The last residue of the target, a cytotoxic translational repressor from a Verrucomicrobiota toxin-antitoxin system, is an arginine that lies at the binding site of a 113-residue nanobody. All structures and binding effects described here come from computation, not laboratory measurement.

Target sequence: MKSVRIEATLRKKIRGKPLAQRRAIGRRIAEIQEAIGKPHLHRGLGLRKLRDEYFEVRLGLQERLVFENTSDALVFEFIGNHDEVKRFLRGR

Starting nanobody: EVQLVESGGGVVQPGGSLRLSCVASRINVESRRMAWYRQTPGNQRDWLATITPNGDLTYADSVKGRFTVSRDNAKNTVYLQMNSLRPEDTALYYCRDYTTRYWGQGTLVTVSS

This is the structural model for those sequences.
């Protein structure tokens, strides 16, 4: 499995969330870590490829978790709704 | 294969300035989304700034107002001008071409009194 890294800005935002939400995000990251590179495990994850090697995965109904599949790590960089993710990618 | 070579790092006192360079080969920086990152020992690489093909600039909050990205298309080079440097800016600095997943060797910046 690739290692997981979380950008400092995202890490700070996650730490500001209630414990239940932090745990849900952690479980989702672990699921993504196991599933990446294994297309048969992608069902039900809500995994979608974006620009380049960026991907999003759903967190409940409205939020998406954005990560980059780099050669050495899965780098989690942003959390937000659809429009916020589009704006985030424009800045990257 | 794309090659990115960072240079311009060094030792500087707090409040000082440095300009980093990223010379690219086998791509044209003019047509690419290019970015700067940095990494401290024992930590992950952090995004700092991006310049898009159309010249749009985006900066991380931690460096906004202090760092400026530019490029010289004739020299196929992207620059990071770093002003008002602080000890927490001490890191290995990397440039990046987003269409590939390659990293250069980086250039070390040390800010200490």
């Amino acid at each position: 499995m690739k290692s997981v890294r979380i950008e400092a800005t995202l890490r700070k935002k996650i730490r500001g969330k209630p414990l239940a939400q932090r745990r849900a995000i952690g479980r989702r990251i672990a699921e993504i870590q196991e599933a990446i590179g294994k297309p048969h495990l992608h069902r039900g994850l809500g995994l979608r490829k974006l620009r380049d090697e960026y991907f999003e995965v759903r967190l409940g109904l409205q939020e998406r978790l954005v990560f980059e599949n780099t050669s050495d790590a899965l780098v989690f960089e942003f959390i937000g709704n659809h429009d916020e993710v589009k704006r985030f990618l424009r800045g990257r | 294969e794309v090659q990115l070579v960072e240079s311009g790092g060094g030792v500087v006192q707090p409040g000082g300035s440095l300009r980093l360079s990223c010379v690219a080969s086998r791509i044209n920086v003019e047509s690419r989304r290019m970015a700067w990152y940095r990494q401290t020992p024992g930590n992950q690489r952090d995004w700092l700034a991006t310049i898009t093909p159309n010249g749009d600039l985006t900066y991380a909050d931690s460096v906004k107002g202090r760092f400026t990205v530019s490029r010289d298309n004739a020299k196929n080079t992207v620059y990071l001008q770093m002003n008002s440097l602080r000890p927490e800016d001490t890191a290995l600095y990397y440039c990046r071409d987003y269409t590939t997943r390659y990293w250069g060797q980086g250039t070390l910046v040390t800010v200490s009194s």

Numbering runs sequentially along each chain and follows no antibody scheme. Every replacement is made in the binder and compared with the current lead, the best design so far.

At the outset, the binder's Arg33, Trp47, Thr50, Thr58 and Tyr98 gather around the target's tail, Arg90 to Arg92. Binder Arg96 and Arg45 form salt bridges with target Glu68 and Asp72, respectively.

## Round 1: P53E

What does P53E, in CDR2, do to the starting design?

Result: The variant is superior by the score and becomes the current lead. Neither proline nor glutamate holds a steady contact with the target. Elsewhere, binder Gln44 stops resting against target Ile6, and binder Tyr98 leaves target Tyr54. These contacts do not explain the gain.

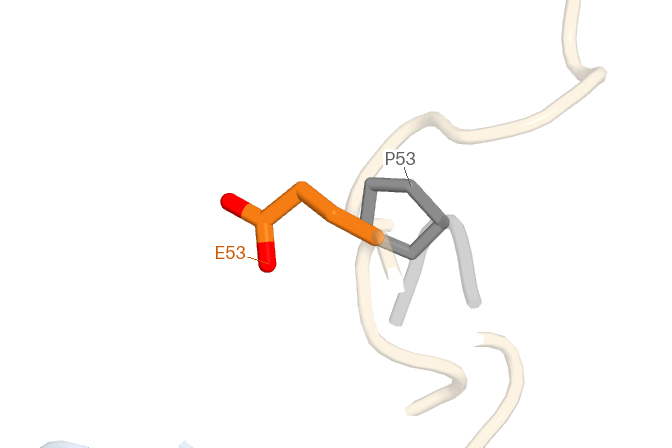
P53E has no target residue near enough to draw; close-ups show the old side chain in gray, the new in orange and target residues in blue. Here and below, any dashes link polar atoms that lie close in one sampled model; the text counts only contacts that most of the models share.

## Round 2: T50Y

Can CDR2 take a larger, aromatic side chain with T50Y?

Result: The replacement is predicted to be severely damaging. Binder Thr50 lies against target Arg92, but with tyrosine the complex cannot be placed reliably. The ring probably needs more room than the target's tail leaves.

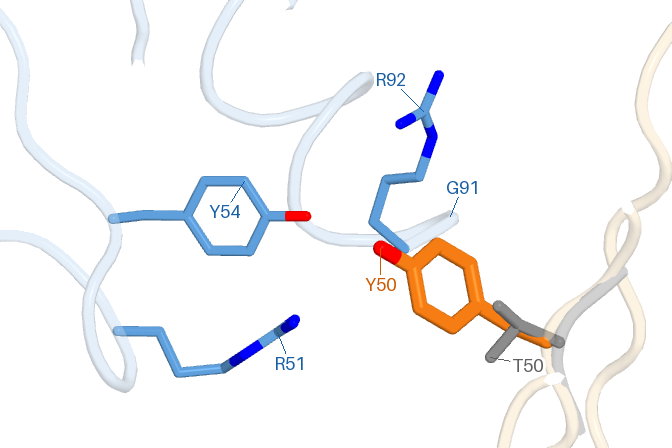
T50Y is overlaid on the earlier pose, with target Arg51, Tyr54, Gly91 and Arg92.

## Round 3: R33K/T58D

How does R33K/T58D, spanning CDR1 and CDR2, fare?

Result: The pair comes out far behind in the prediction, with no dependable binding geometry. In the lead, binder Arg33 lies along target Arg51 and Arg92 and hydrogen-bonds to the backbone of Arg90 and Arg92. Binder Thr58 touches target Gly91 and bonds to its backbone. Lysine offers fewer hydrogen-bond donors, and aspartate cannot donate as threonine does, so either could be responsible.

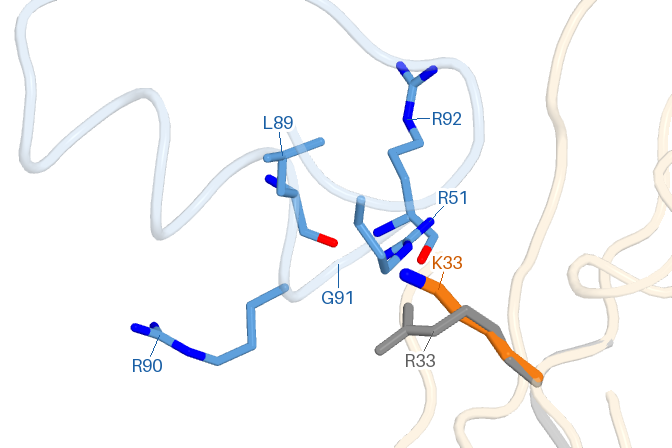
R33K is overlaid on the earlier pose, with target Arg51 and Leu89 to Arg92.

## Round 4: R101K

What follows from exchanging one positive residue for another in CDR3, with R101K?

Result: Predicted affinity is essentially unchanged, and the lead keeps arginine. Binder Arg101 touches target Glu53 and forms a salt bridge with it, while lysine retains only the touch. That bridge seems to add little in this setting.

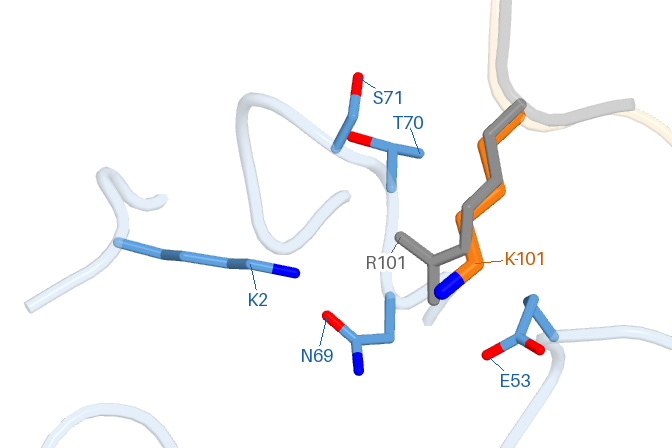
R101K is shown with target Lys2, Glu53, Asn69, Thr70 and Ser71.

## Round 5: Y98K/T99G

What happens when neighboring CDR3 residues change together in Y98K/T99G?

Result: Predicted affinity increases, and both replacements enter the lead. Binder Tyr98 rests on target Arg92, whereas Lys98 hydrogen-bonds to target Tyr54 and forms a salt bridge with target Glu68. Binder Thr99 has no lasting contact, and Gly99 just grazes target Asp52 and Glu53.

Further along, binder Arg101 gains a backbone-to-backbone hydrogen bond with target Ser71, binder Tyr102 meets that serine, and binder Trp103 meets target Thr70. The added charge suits this acidic patch, and glycine may let the loop settle, but their contributions cannot be separated.

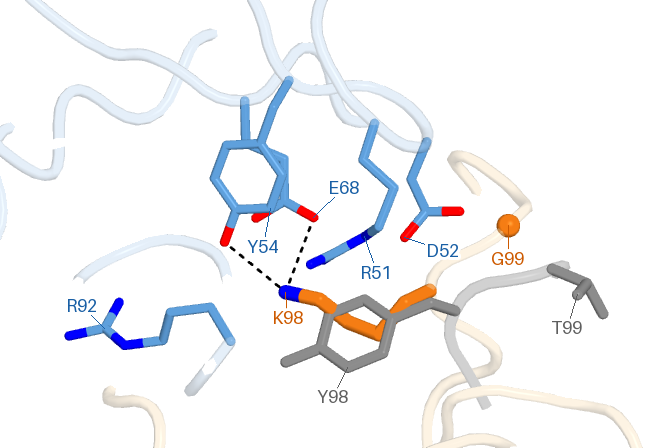
Y98K/T99G is shown with target Arg51, Asp52, Tyr54, Glu68 and Arg92.

## Round 6: G99P

How does CDR3 respond to the stiffer backbone of G99P?

Result: The variant is inferior by the score, so glycine stays. Proline still brushes target Asp52 but no longer Glu53. The salt bridges from binder Lys98 to target Glu68 and binder Arg45 to target Asp72 disappear, as does binder Thr50's contact with target Arg92. Such scattered losses suggest that a restricted loop shifts the whole fit.

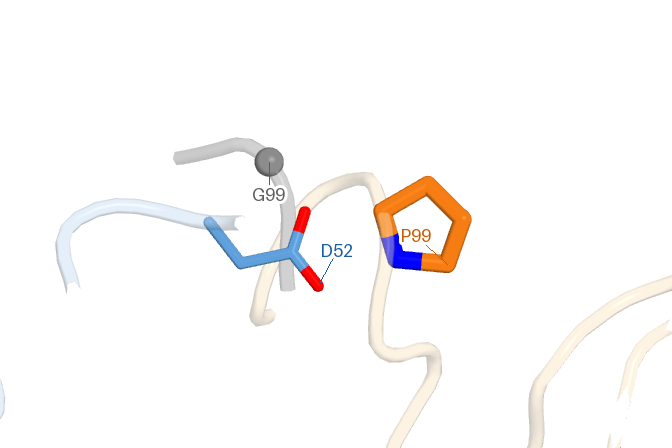
G99P is shown beside target Asp52.

## Round 7: T58R

What is the effect of a long, charged side chain in CDR2, through T58R?

Result: Predicted affinity decreases sharply, and the docking becomes uncertain. Binder Thr58 sits against target Gly91 and bonds to its backbone. Arginine may be too large there, and it brings positive charge to a tail already carrying target Arg90 and Arg92.

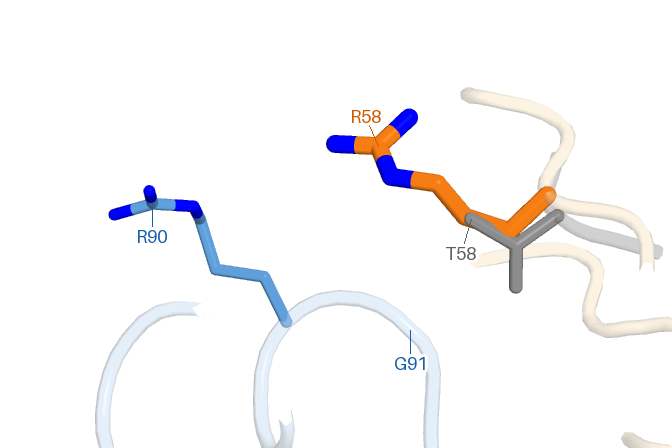
T58R is shown with target Arg90 and Gly91.

## Round 8: R96N

How does R96N, at the start of CDR3, compare with the lead?

Result: It is far inferior by the score and yields no trustworthy complex. Binder Arg96 forms a salt bridge with target Glu68. Asparagine, short and neutral, cannot reproduce that pairing, which plausibly accounts for the loss.

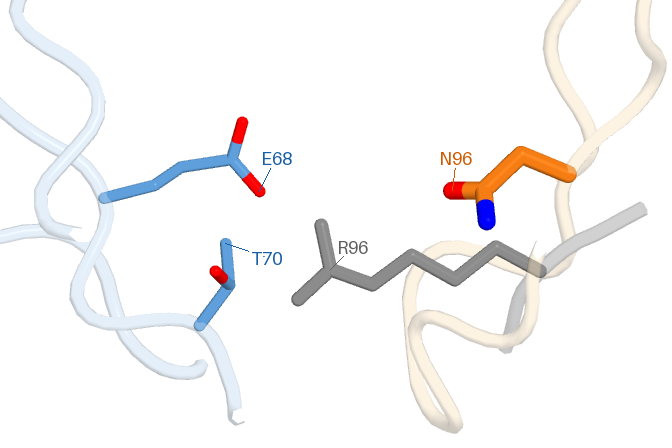
R96N is shown with target Glu68 and Thr70.

## Round 9: R96Q/G99A

What about a longer amide and an added methyl group in CDR3, R96Q/G99A?

Result: This combination is predicted to be highly damaging, and its placement is unresolved. Glutamine also lacks the charge to pair with target Glu68. Alanine replaces the glycine that skims target Asp52 and Glu53. Round 8 makes binder position 96 the likelier cause, though neither replacement is isolated.

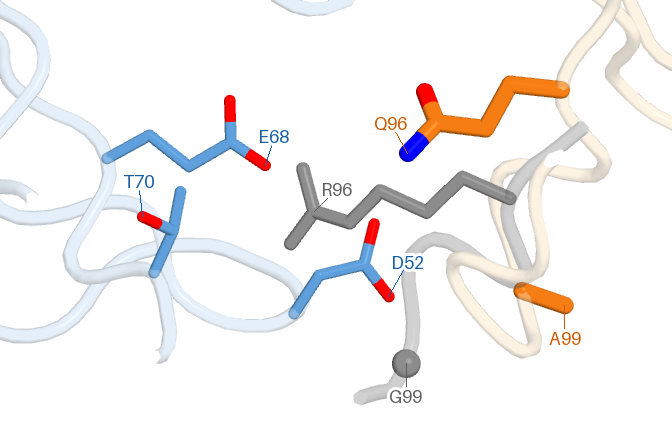
R96Q/G99A is shown with target Asp52, Glu68 and Thr70.

## Round 10: K98R

Are lysine and arginine interchangeable in CDR3 when K98R is made?

Result: Arginine comes out far behind in the prediction. It keeps the hydrogen bond to target Tyr54 and the salt bridge to Glu68, and also leans on the Tyr54 ring. However, its charge now lies near target Arg51. Binder Gln44 loses its bond to the backbone of target Ile6, and binder Trp103 leaves target Thr70. Repulsion and extra bulk may together displace the nanobody.

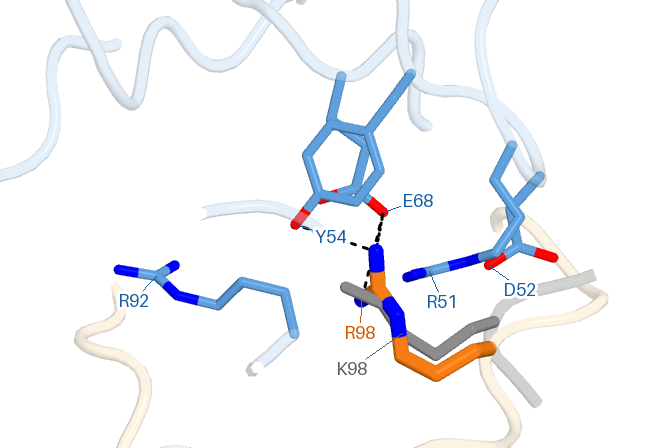
K98R is shown with target Arg51, Asp52, Tyr54, Glu68 and Arg92.

## Round 11: T50Y/G99D

Where does T50Y/G99D, changing CDR2 and CDR3, leave the design?

Result: Predicted affinity decreases steeply, and no convincing arrangement emerges. Tyrosine again replaces the threonine beside target Arg92, which was enough for a large loss in round 2. Aspartate could be repelled by target Asp52 and Glu53, but its own effect is unknown.

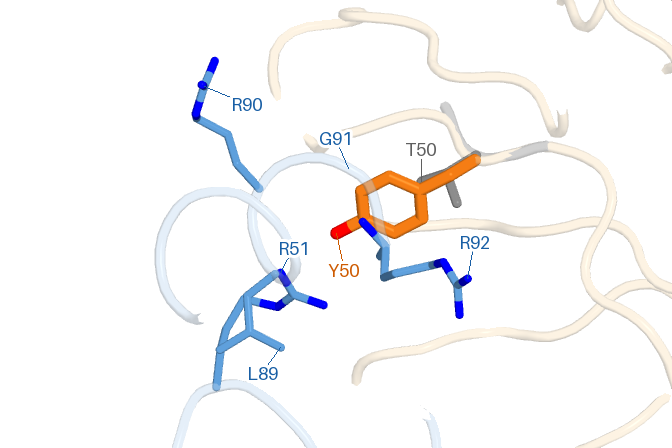
T50Y is overlaid on the earlier pose, with target Arg51 and Leu89 to Arg92.

## Round 12: R96K

What does R96K do, keeping the positive charge at this CDR3 position?

Result: By the score it is greatly inferior, and the binding mode is unclear. Lysine could in principle pair with target Glu68, yet it fares poorly, like the amides. The salt bridge therefore seems to need arginine's reach or its flat, forked tip as well as its charge.

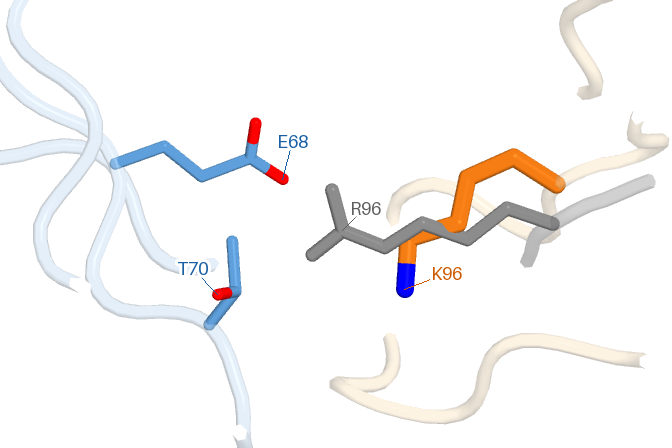
R96K is shown with target Glu68 and Thr70.

## Round 13: R101F

How does an aromatic ring perform late in CDR3, with R101F?

Result: The variant comes out behind in the prediction. Binder Arg101 now lies against target Glu53, Thr70 and Ser71, hydrogen-bonds to Ser71 through its backbone, and forms a salt bridge with Glu53, although it is near target Lys2. Phenylalanine preserves the packing and backbone bonds but removes both charge interactions. A nonpolar ring may be a poor match for this polar surface.

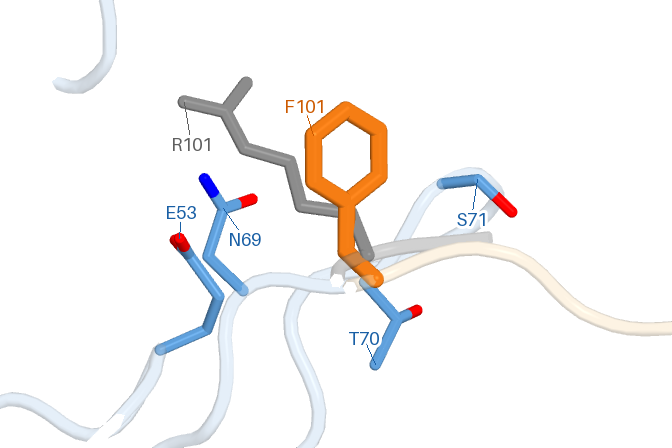
R101F is shown with target Glu53, Asn69, Thr70 and Ser71.

## Round 14: R101K

What does R101K do now that the lead carries Y98K/T99G?

Result: It is predicted to be advantageous and joins the lead. Lysine keeps the contacts with target Glu53, Thr70 and Ser71, including the backbone bonds. Like phenylalanine, it gives up both the Glu53 salt bridge and the closeness to target Lys2, but it remains positive. It may thus complement the acidic surface with less repulsion. The contrast with round 4 suggests that its value depends on the surrounding loop.

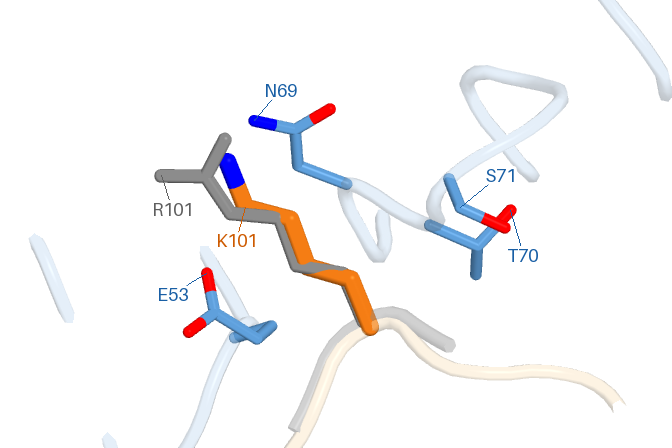
R101K is shown with target Glu53, Asn69, Thr70 and Ser71.

## Round 15: K98E

What comes of reversing a CDR3 charge with K98E?

Result: The reversal is predicted to be very damaging, leaving the complex poorly defined. Binder Lys98 rests against target Tyr54, hydrogen-bonds to it and pairs with target Glu68. Glutamate would face Glu68 with a like charge, probably turning attraction into repulsion.

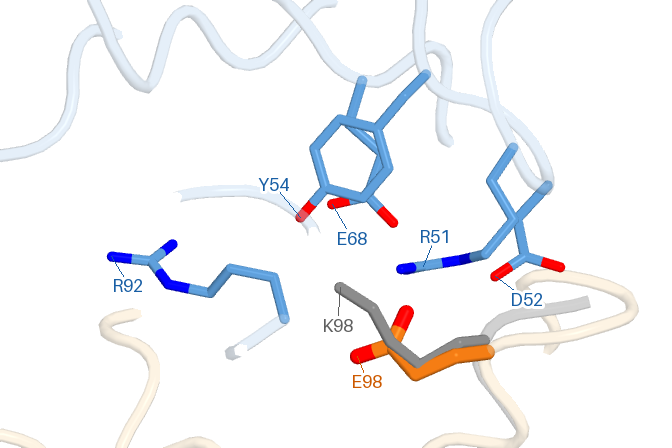
K98E is overlaid on the earlier pose, with target Arg51, Asp52, Tyr54, Glu68 and Arg92.

## Round 16: R33Y

How does CDR1 fare with R33Y?

Result: Tyrosine finishes far behind in the prediction, without a credible docked position. It would remove the like charge beside target Arg51, but is unlikely to reproduce binder Arg33's bonds to the backbone of target Arg90 and Arg92. Holding the tail appears to outweigh that repulsion.

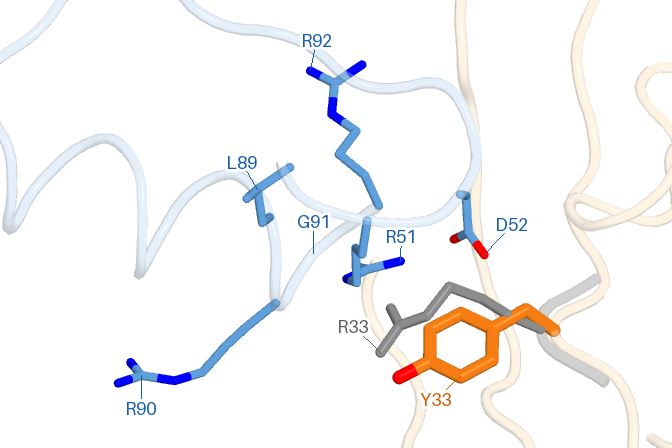
R33Y is shown with target Arg51, Asp52 and Leu89 to Arg92.

## Round 17: K98G

What if a CDR3 side chain is removed altogether, with K98G?

Result: Predicted affinity decreases greatly, and the partners' orientation is in doubt. Glycine has nothing with which to reach target Tyr54 or Glu68, and may also loosen the loop beside binder Gly99. This supports a real role for the lysine side chain in the model.

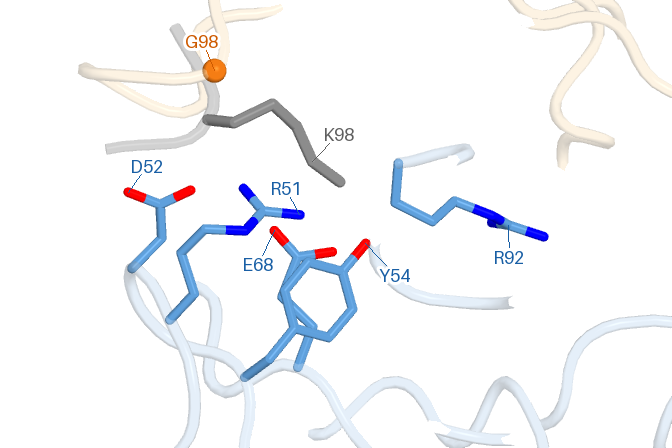
K98G is shown with target Arg51, Asp52, Tyr54, Glu68 and Arg92.

## The final design

The best design comes from round 14 and carries P53E/Y98K/T99G/R101K. It is far superior to the start by the score, although its predicted interface is only moderately confident.

Final sequence: EVQLVESGGGVVQPGGSLRLSCVASRINVESRRMAWYRQTPGNQRDWLATITENGDLTYADSVKGRFTVSRDNAKNTVYLQMNSLRPEDTALYYCRDKGTKYWGQGTLVTVSS

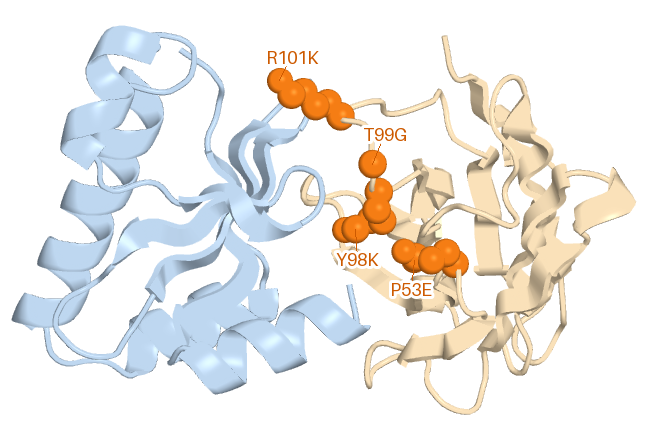
The final complex shows the target in pale blue, the binder in pale orange and the side chains that differ from the start as orange spheres.

## What does this target want from a binder?

At the target's tail, Arg90 to Arg92, the predictions favor binder Arg33 for backbone hydrogen bonds, with small polar threonines at 50 and 58 and Trp47 alongside. At target Glu68, they favor arginine at binder position 96 and lysine at 98, which also engages target Tyr54. These two basic residues are not interchangeable.

Along target Glu53, Thr70 and Ser71, the preferred binder has flexible Gly99 and positive Lys101. Its framework residues Gln44, Arg45 and Trp103 add contacts with target Ile6, Asp72 and Thr70, but are never varied. Binder Glu53 is favored without a clear structural reason.

The predictions argue against bulky side chains at binder positions 50 and 58, aromatic rings at 33 and 101, proline at 99, and any weakening of the pairing with target Glu68.